# Reading a nanobody interface through its substitutions

The target is an alginate lyase domain-containing protein from Pararhizobium antarcticum, possibly just one domain of it.

Target sequence: MIAETATVIADLGSDPLVARDDRADIIAWLTEIGSDTIIYFETSAGPKTRRNNHRFWAGLALAQIGRFTNNDGFVDWAEETYNLGVCQIDENGMLPLELDRGGYARNYHVYALRPLLATQHVLEGLGRHPETHCPGAIDRLRTTTTMAIADDGFFERLTGLRQVALPDENTYVSALRLNRLFVF

Starting nanobody (VHH) sequence: DVQLVESGGGLVQPGGSLRLSCAYSGSISSIARLDWYRQAPGKERELVAGIMPLRTNYADSTNYADSVKGRFTISRDSAKNTVYLQMNSLKPEDTAVYYCNAFVLRNLRPYEYWGQGTQVTVSS

A model of the two together, with the target as the first chain:
Amino acid sequence: MIAETATVIADLGSDPLVARDDRADIIAWLTEIGSDTIIYFETSAGPKTRRNNHRFWAGLALAQIGRFTNNDGFVDWAEETYNLGVCQIDENGMLPLELDRGGYARNYHVYALRPLLATQHVLEGLGRHPETHCPGAIDRLRTTTTMAIADDGFFERLTGLRQVALPDENTYVSALRLNRLFVF
Amino acid sequence: DVQLVESGGGLVQPGGSLRLSCAYSGSISSIARLDWYRQAPGKERELVAGIMPLRTNYADSTNYADSVKGRFTISRDSAKNTVYLQMNSLKPEDTAVYYCNAFVLRNLRPYEYWGQGTQVTVSS
């Protein structure tokens, strides 16, 4: 849902066929989704979900919804989520809650990197300065994730558990492109 | 560098219990993983239990060899820089030298440090 929502919003933002009359209906619908998303993460989500990759994808969705709807409250929540995420990155460039996923630790590091990089890009395009209280952290995560994609044994030794194969090449190629390219 | 000192080994009857301790030097933040290994005479060193300190308010991640699951418990006390192995329902097959191991990452390069070992003997 949240990752699909972020993709749909990115597509809508670039689609010249969206008519002005439809735009008001789209804004109302996206505002409801954005509000419901914030309510879920602030009231119902479990303690790990509020702080892990699920939260990071929600942050990206709110950055995009906030951009499209011109809603500063949504953008503020996205920036808060970005900082919450990057300040969890440890000195070795790892996210503890994703590392706790055992045999999926590598997969979830790749999966968590994407929304953080994308949110940073969206926030910068909105004139925000998402340089965080935790400088250098996003670069550490990027470096560690890139290395772990190239070294099949890294997360296995670290977790003591065999790592499940990466889900597909498009997932990790997209993470590498965000790491290498300034694109949106 | 990390130094590791094991203690608590000894002779015990089958069905008995022992608690091994491993005092480690340095900050827990530099240690990615702490493990207990054992080596019986004529056998290869094998992982017994491991603990990965999570730098959050959540519980640490632990794992166990199938042969000790349900009987052994790994834990740590970060205030004392110590990791423990509680060994219950001991069997003669648990007789080995037990080693503490620290897995440390520096600039994403792995380093391992070993203690000198402590003997555990389970005999009637």

The site comprises target residues Q88, P96, L97, L99, D100, T143, T144, M147, F154, R157, L158 and T159 in helices, and N92, M94 and G160 in loops. Numbering runs sequentially along each chain and follows no antibody scheme.

Structures and outcomes are computed rather than measured, with changes in binding reflecting how a model rates each variant's predicted interface. Every design is made from the best design so far and compared with it. Substitutions are always in the nanobody.

## Design 1: I28T, R33K and E112D

The starting nanobody has no reliable placement on the target, so its contacts are unknown. What follows from I28T and R33K in CDR1, together with E112D in CDR3?

Prediction: Binding is stronger, and all three substitutions are carried forward. K33 lies against target L158 and hydrogen-bonds to its backbone, despite sitting near the like charge of target R157. D112 forms a salt bridge with that arginine, while T28 makes no consistent contact. The new polar links may help settle the pose, but no single substitution can be credited.

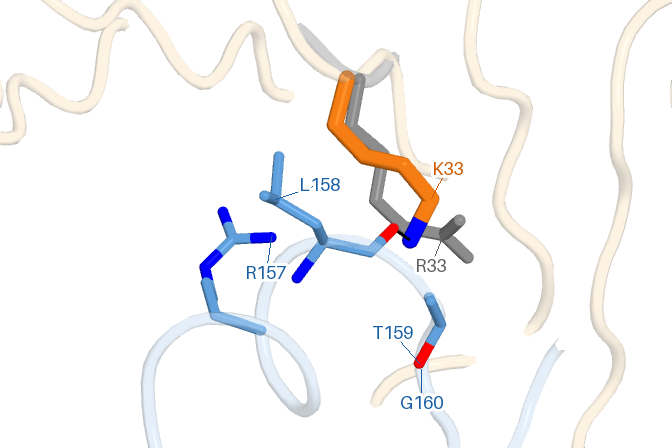
R33K is shown beside target R157, L158, T159 and G160, with the old side chain gray, the new one orange and target residues blue. Here and below, any dashes link polar atoms that lie close in one sampled model; the text goes by what most predictions agree on, which may be fewer bonds.

## Design 2: K33N

K33 in CDR1 touches target L158 and bonds to its backbone, close to target R157. How does a shorter, neutral asparagine fare?

Prediction: The calculation strongly disfavors it. The model can no longer place the nanobody reliably. Lysine's reach to the backbone probably matters more than any repulsion from the arginine, and K33 stays.

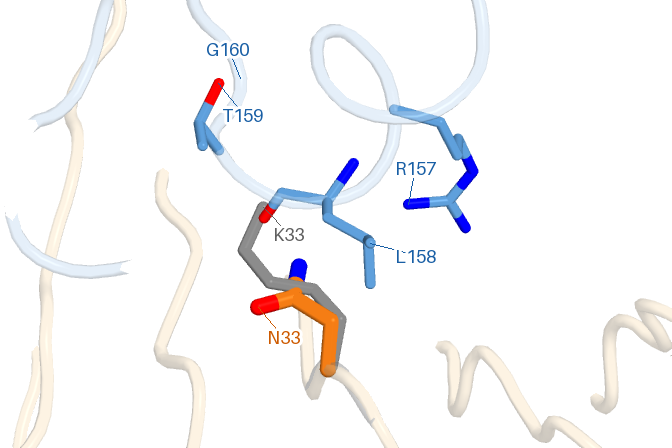
K33N is overlaid on the earlier pose, near target R157, L158, T159 and G160.

## Design 3: R109K

R109 in CDR3 has no lasting contact with the target. What does exchanging it for lysine do?

Prediction: The effect is about neutral, and R109 is retained. Lysine makes no lasting contact either, and keeping the same charge away from the interface plausibly changes little.

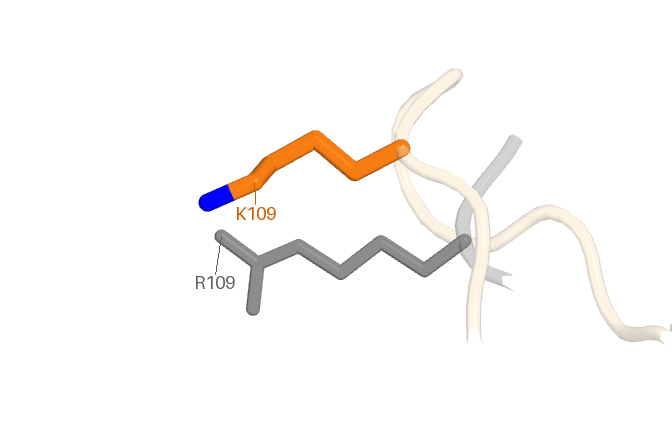
R109K is shown with no target residue close enough to draw.

## Design 4: P110G

P110, also in CDR3, makes no consistent target contact. What happens when rigid proline becomes flexible glycine?

Prediction: This design comes out ahead and becomes the best design so far. G110 does not engage the target either, so contacts do not explain the gain. A freer backbone may help the loop position its other residues.

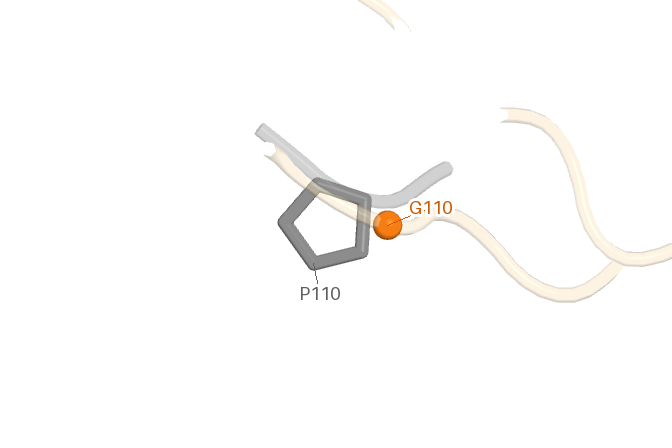
P110G is shown with no target residue within drawing range.

## Design 5: F103L

F103 in CDR3 rests against target R157 and L158. What is the effect of leucine, which is hydrophobic but not aromatic?

Prediction: Binding is much weaker, and no dependable pose emerges. A flat ring can cover both an arginine and a leucine, and the smaller, branched side chain probably cannot. F103 remains.

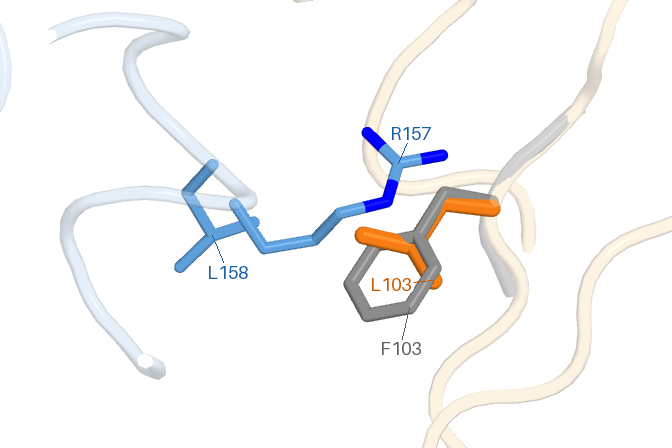
F103L is superimposed on the earlier pose beside target R157 and L158.

## Design 6: R55G

R55 in CDR2 has no persistent contact with the target. How does removing its side chain affect the design?

Prediction: The effect is large and positive, making this the best design so far. G55 forms no steady contact itself, but its neighbor L54 now meets target L99. Glycine may let the loop bend into a closer fit, though losing arginine's bulk or charge could also contribute.

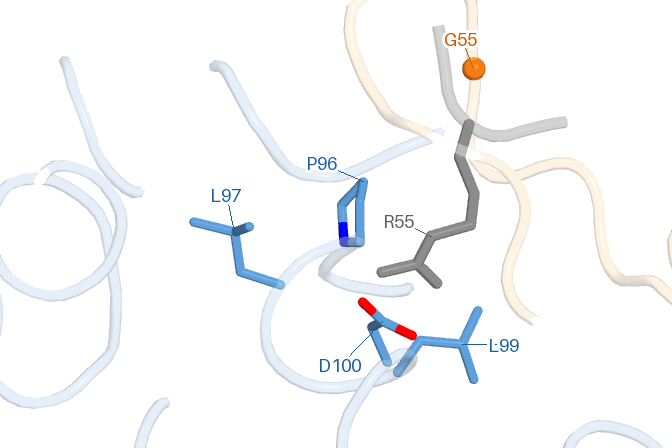
R55G is shown with target P96, L97, L99 and D100.

## Design 7: L105P, L108Q and D112F

In CDR3, L105 contacts target N92, F154 and L158, L108 contacts target T144 and M147, and D112 pairs with target R157. What do proline, glutamine and phenylalanine, respectively, do here?

Prediction: The design falls far behind and is set aside. The nanobody adopts a different pose, with P105 against target F154 and L158, Q108 just grazing target N92, and F112 against target R140. Losing both leucine packing and the salt bridge is a likely cause, but their shares cannot be separated.

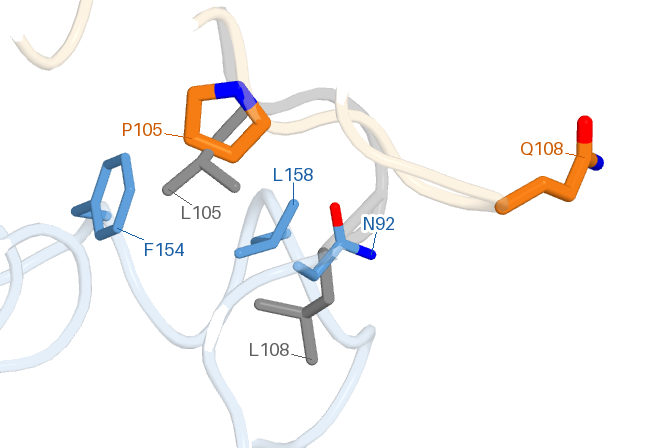
L105P and L108Q appear near target N92, F154 and L158, with the old binder overlaid on the new pose.

## Design 8: L108E

L108 in CDR3 sits against target T144 and M147. How does a negatively charged glutamate compare?

Prediction: It underperforms badly in silico, so L108 stays. E108 touches target T143 instead, and the nanobody's L105 loses contact with target L158. The surface around the methionine probably suits a nonpolar side chain, and disturbing it seems to affect the rest of the loop.

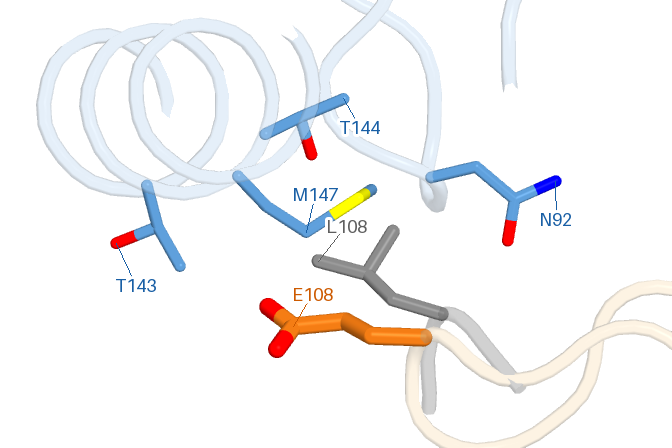
L108E is shown with target N92, T143, T144 and M147.

## Design 9: L54Y

L54 in CDR2 lies against target L99 and D100. What changes with a larger, aromatic tyrosine?

Prediction: Binding is far weaker, and L54 is kept. Y54 contacts target P96 and L99 but not D100. Over in CDR3, L105 loses target L158 and L108 loses target M147, suggesting that the ring shifts how the whole nanobody sits.

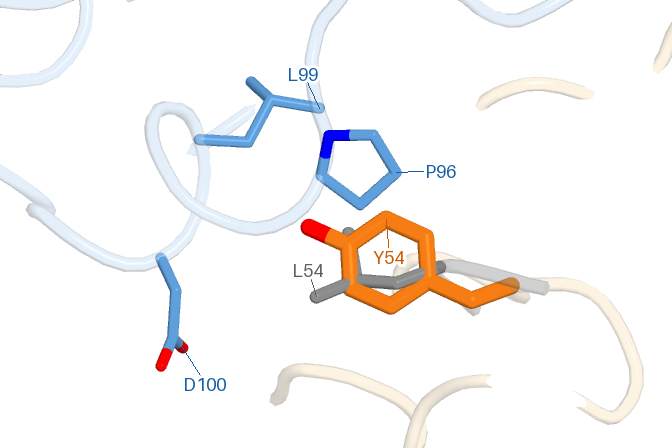
L54Y is shown beside target P96, L99 and D100.

## Design 10: D35G

D35 in CDR1 forms a salt bridge with target R157. What follows when glycine takes its place?

Prediction: The effect is negative, and D35 is retained. The salt bridge disappears, as does the hydrogen bond from the nanobody's N101 to target R157. K33 moves away from that arginine's charge and shifts its backbone hydrogen bond from target L158 to R157. The nanobody's S61 gains packing against target D100, and its N63 bonds to the backbone of target T159, but these apparently do not compensate. D35 seems to organize the polar network around the arginine.

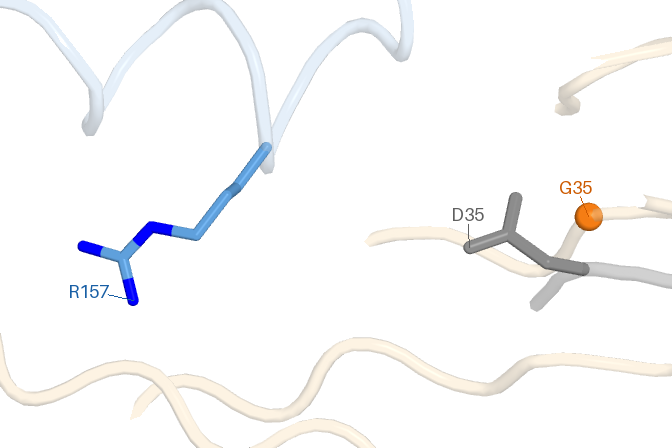
D35G is shown next to target R157.

## Design 11: A32T, Y58I and L105I

A32 in CDR1 brushes target L158, Y58 in CDR2 covers target P96 and L97, and L105 in CDR3 meets target N92, F154 and L158. How does the design respond to threonine at 32 and isoleucine at the other two positions?

Prediction: The calculation disfavors the combination, and none of it is kept. T32 makes fuller contact with target L158 and I105 keeps leucine's partners, but I58 reaches only target L97. The nanobody's M52 also loses target T159. Reduced CDR2 coverage may be responsible, although no substitution is isolated.

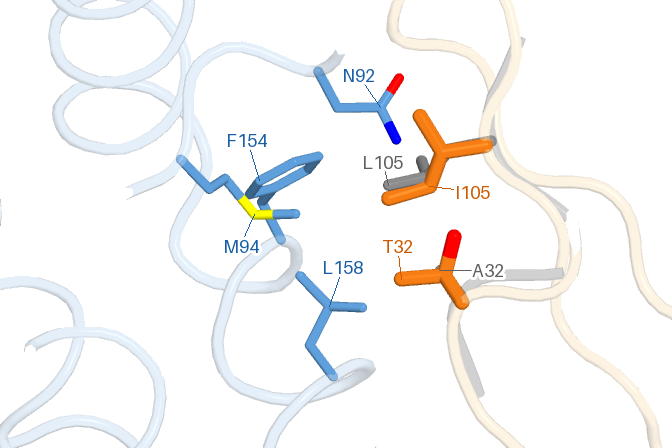
L105I and A32T are shown with target N92, M94, F154 and L158.

## Design 12: F103E

F103 in CDR3 leans on target R157 and L158. What happens with glutamate, whose charge is opposite to the arginine's?

Prediction: The design underperforms by a wide margin in silico and has no trustworthy pose, so F103 stays. Together with the leucine result, this suggests that the position needs a broad ring more than a complementary charge.

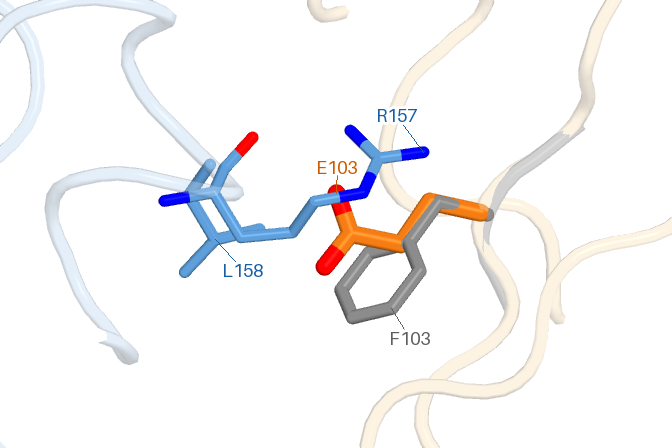
F103E is laid over the earlier pose near target R157 and L158.

## Design 13: K33E

K33 in CDR1 bonds to the backbone of target L158 and rests against that residue, near positive target R157. What does reversing its charge do?

Prediction: Binding is much weaker, with no reliable placement, and K33 is kept. Glutamate cannot donate a hydrogen bond to a backbone carbonyl and would add negative charge near the nanobody's D35. As with asparagine, the loss of a long donor is a likely explanation.

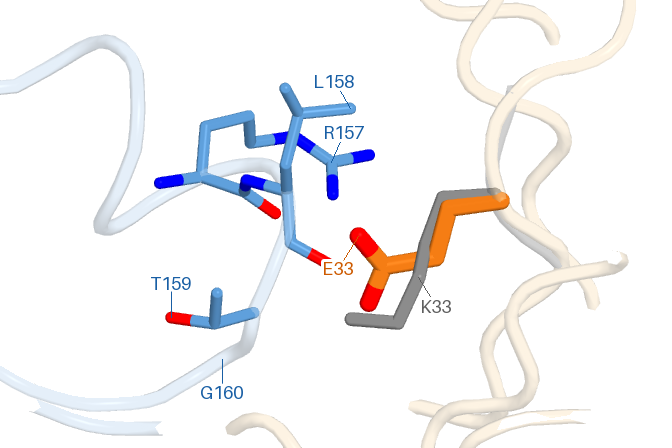
K33E is superimposed on the earlier pose with target R157, L158, T159 and G160.

## Design 14: L105Y

L105 in CDR3 nestles against target N92, F154 and L158. How does tyrosine fare here?

Prediction: It comes out behind, so L105 remains. Y105 keeps target N92 and F154, loses L158, and extends to T144 and M147, which the nanobody's L108 now no longer touches. The ring appears to displace its neighbor rather than add to the interface.

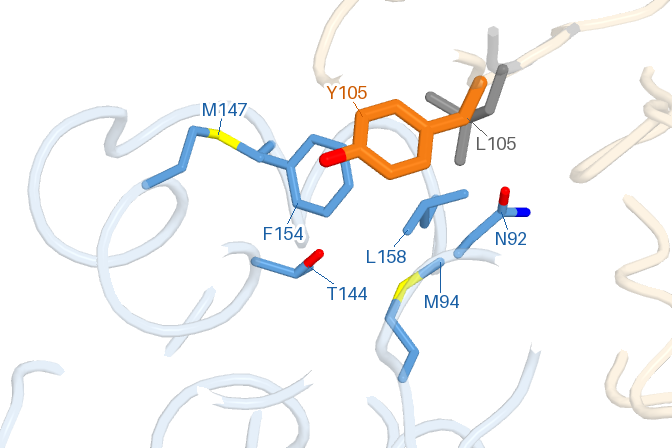
L105Y is shown among target N92, M94, T144, M147, F154 and L158.

## Design 15: M52I

M52 in CDR2 spans target L99, L158 and T159. What is the effect of a branched isoleucine?

Prediction: The effect is strongly negative, and M52 stays. I52 retains target L99 and L158 but misses T159, while the nanobody's L105 loses target L158. Methionine's long, flexible chain probably fits this junction in a way that the stiffer isoleucine cannot.

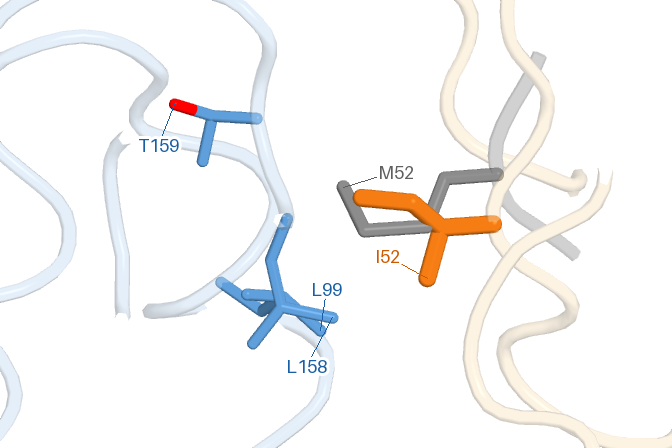
M52I is shown with target L99, L158 and T159.

## Design 16: F103N, L108A and D112N

In CDR3, F103 contacts target R157 and L158, L108 contacts target T144 and M147, and D112 is salt-bridged to target R157. What results from asparagine at 103 and 112 with alanine at 108?

Prediction: The calculation heavily disfavors this design, which has no dependable pose and is dropped. A ring, a nonpolar contact and a charge are removed together. The result fits the earlier losses at 103 and 108, but does not reveal what D112 contributes alone.

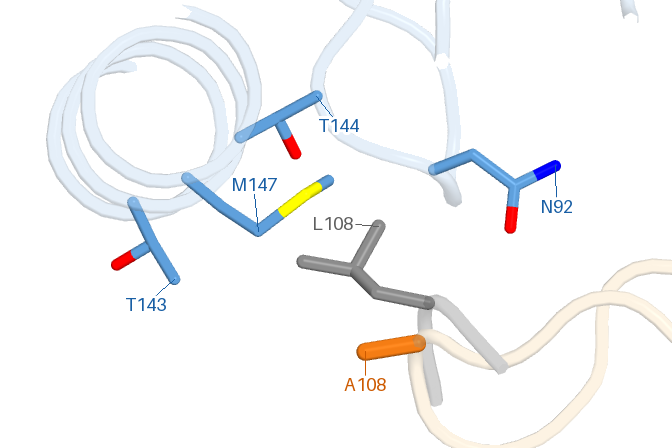
L108A is overlaid on the earlier pose beside target N92, T143, T144 and M147.

## Design 17: K33R, M52F and R109K

K33 in CDR1 touches and hydrogen-bonds to target L158 near R157, M52 in CDR2 spans target L99, L158 and T159, and R109 in CDR3 has no lasting contact. How do arginine, phenylalanine and lysine, respectively, perform together?

Prediction: The design lands far behind and is not kept. R33 preserves lysine's contacts and adds a hydrogen bond to the backbone of target T159. F52 touches target L99 and T159 but loses L158, and K109 remains unengaged. R109K alone was about neutral in an earlier design, so the cost probably lies with M52F, K33R or both.

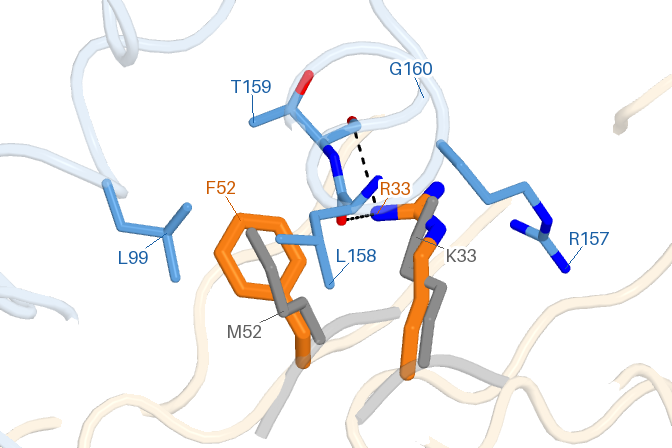
K33R and M52F are shown with target L99, R157, L158, T159 and G160.

## The resulting nanobody

Design 6 is the best overall, carrying I28T, R33K, R55G, P110G and E112D. Its predicted binding is far stronger than that of the start, and its interface is modelled with confidence.

Final sequence: DVQLVESGGGLVQPGGSLRLSCAYSGSTSSIAKLDWYRQAPGKERELVAGIMPLGTNYADSTNYADSVKGRFTISRDSAKNTVYLQMNSLKPEDTAVYYCNAFVLRNLRGYDYWGQGTQVTVSS

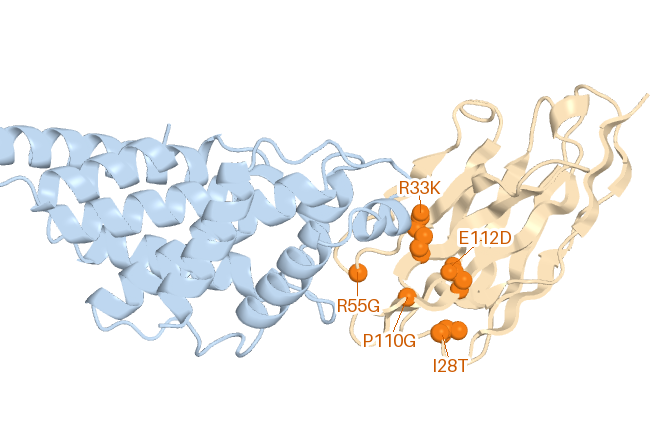
The final complex has the target in pale blue and the nanobody in pale orange, with side chains that differ from the start as orange spheres.

## What the predictions favor at this site

The modelled interface centers on target R157 and L158. The predictions favor surrounding the arginine with the nanobody's acidic D35 and D112 and a hydrogen bond from N101, although only D35 is tested alone. They also favor the ring of F103 across both target residues, and a long hydrogen-bond donor, K33, reaching the backbone of target L158.

Around this center, the calculation prefers nonpolar side chains of well-matched size. In CDR3, L105 serves target N92, F154 and L158, while L108 serves target T144 and M147. In CDR2, flexible M52 spans target L99, L158 and T159, and L54 meets target L99 and D100. Nearby, Y58 covers target P96 and L97, and framework S61 hydrogen-bonds to target D100, though neither is tested alone. Glycine is favored at nanobody positions 55 and 110, probably through loop shape.

The predictions argue against asparagine or glutamate at nanobody position 33, removing the acid at 35 or the ring at 103, isoleucine at 52, tyrosine at 54 or 105, and glutamate at 108. Even beside a target arginine, adding an acid is disfavored when it costs a well-fitted contact.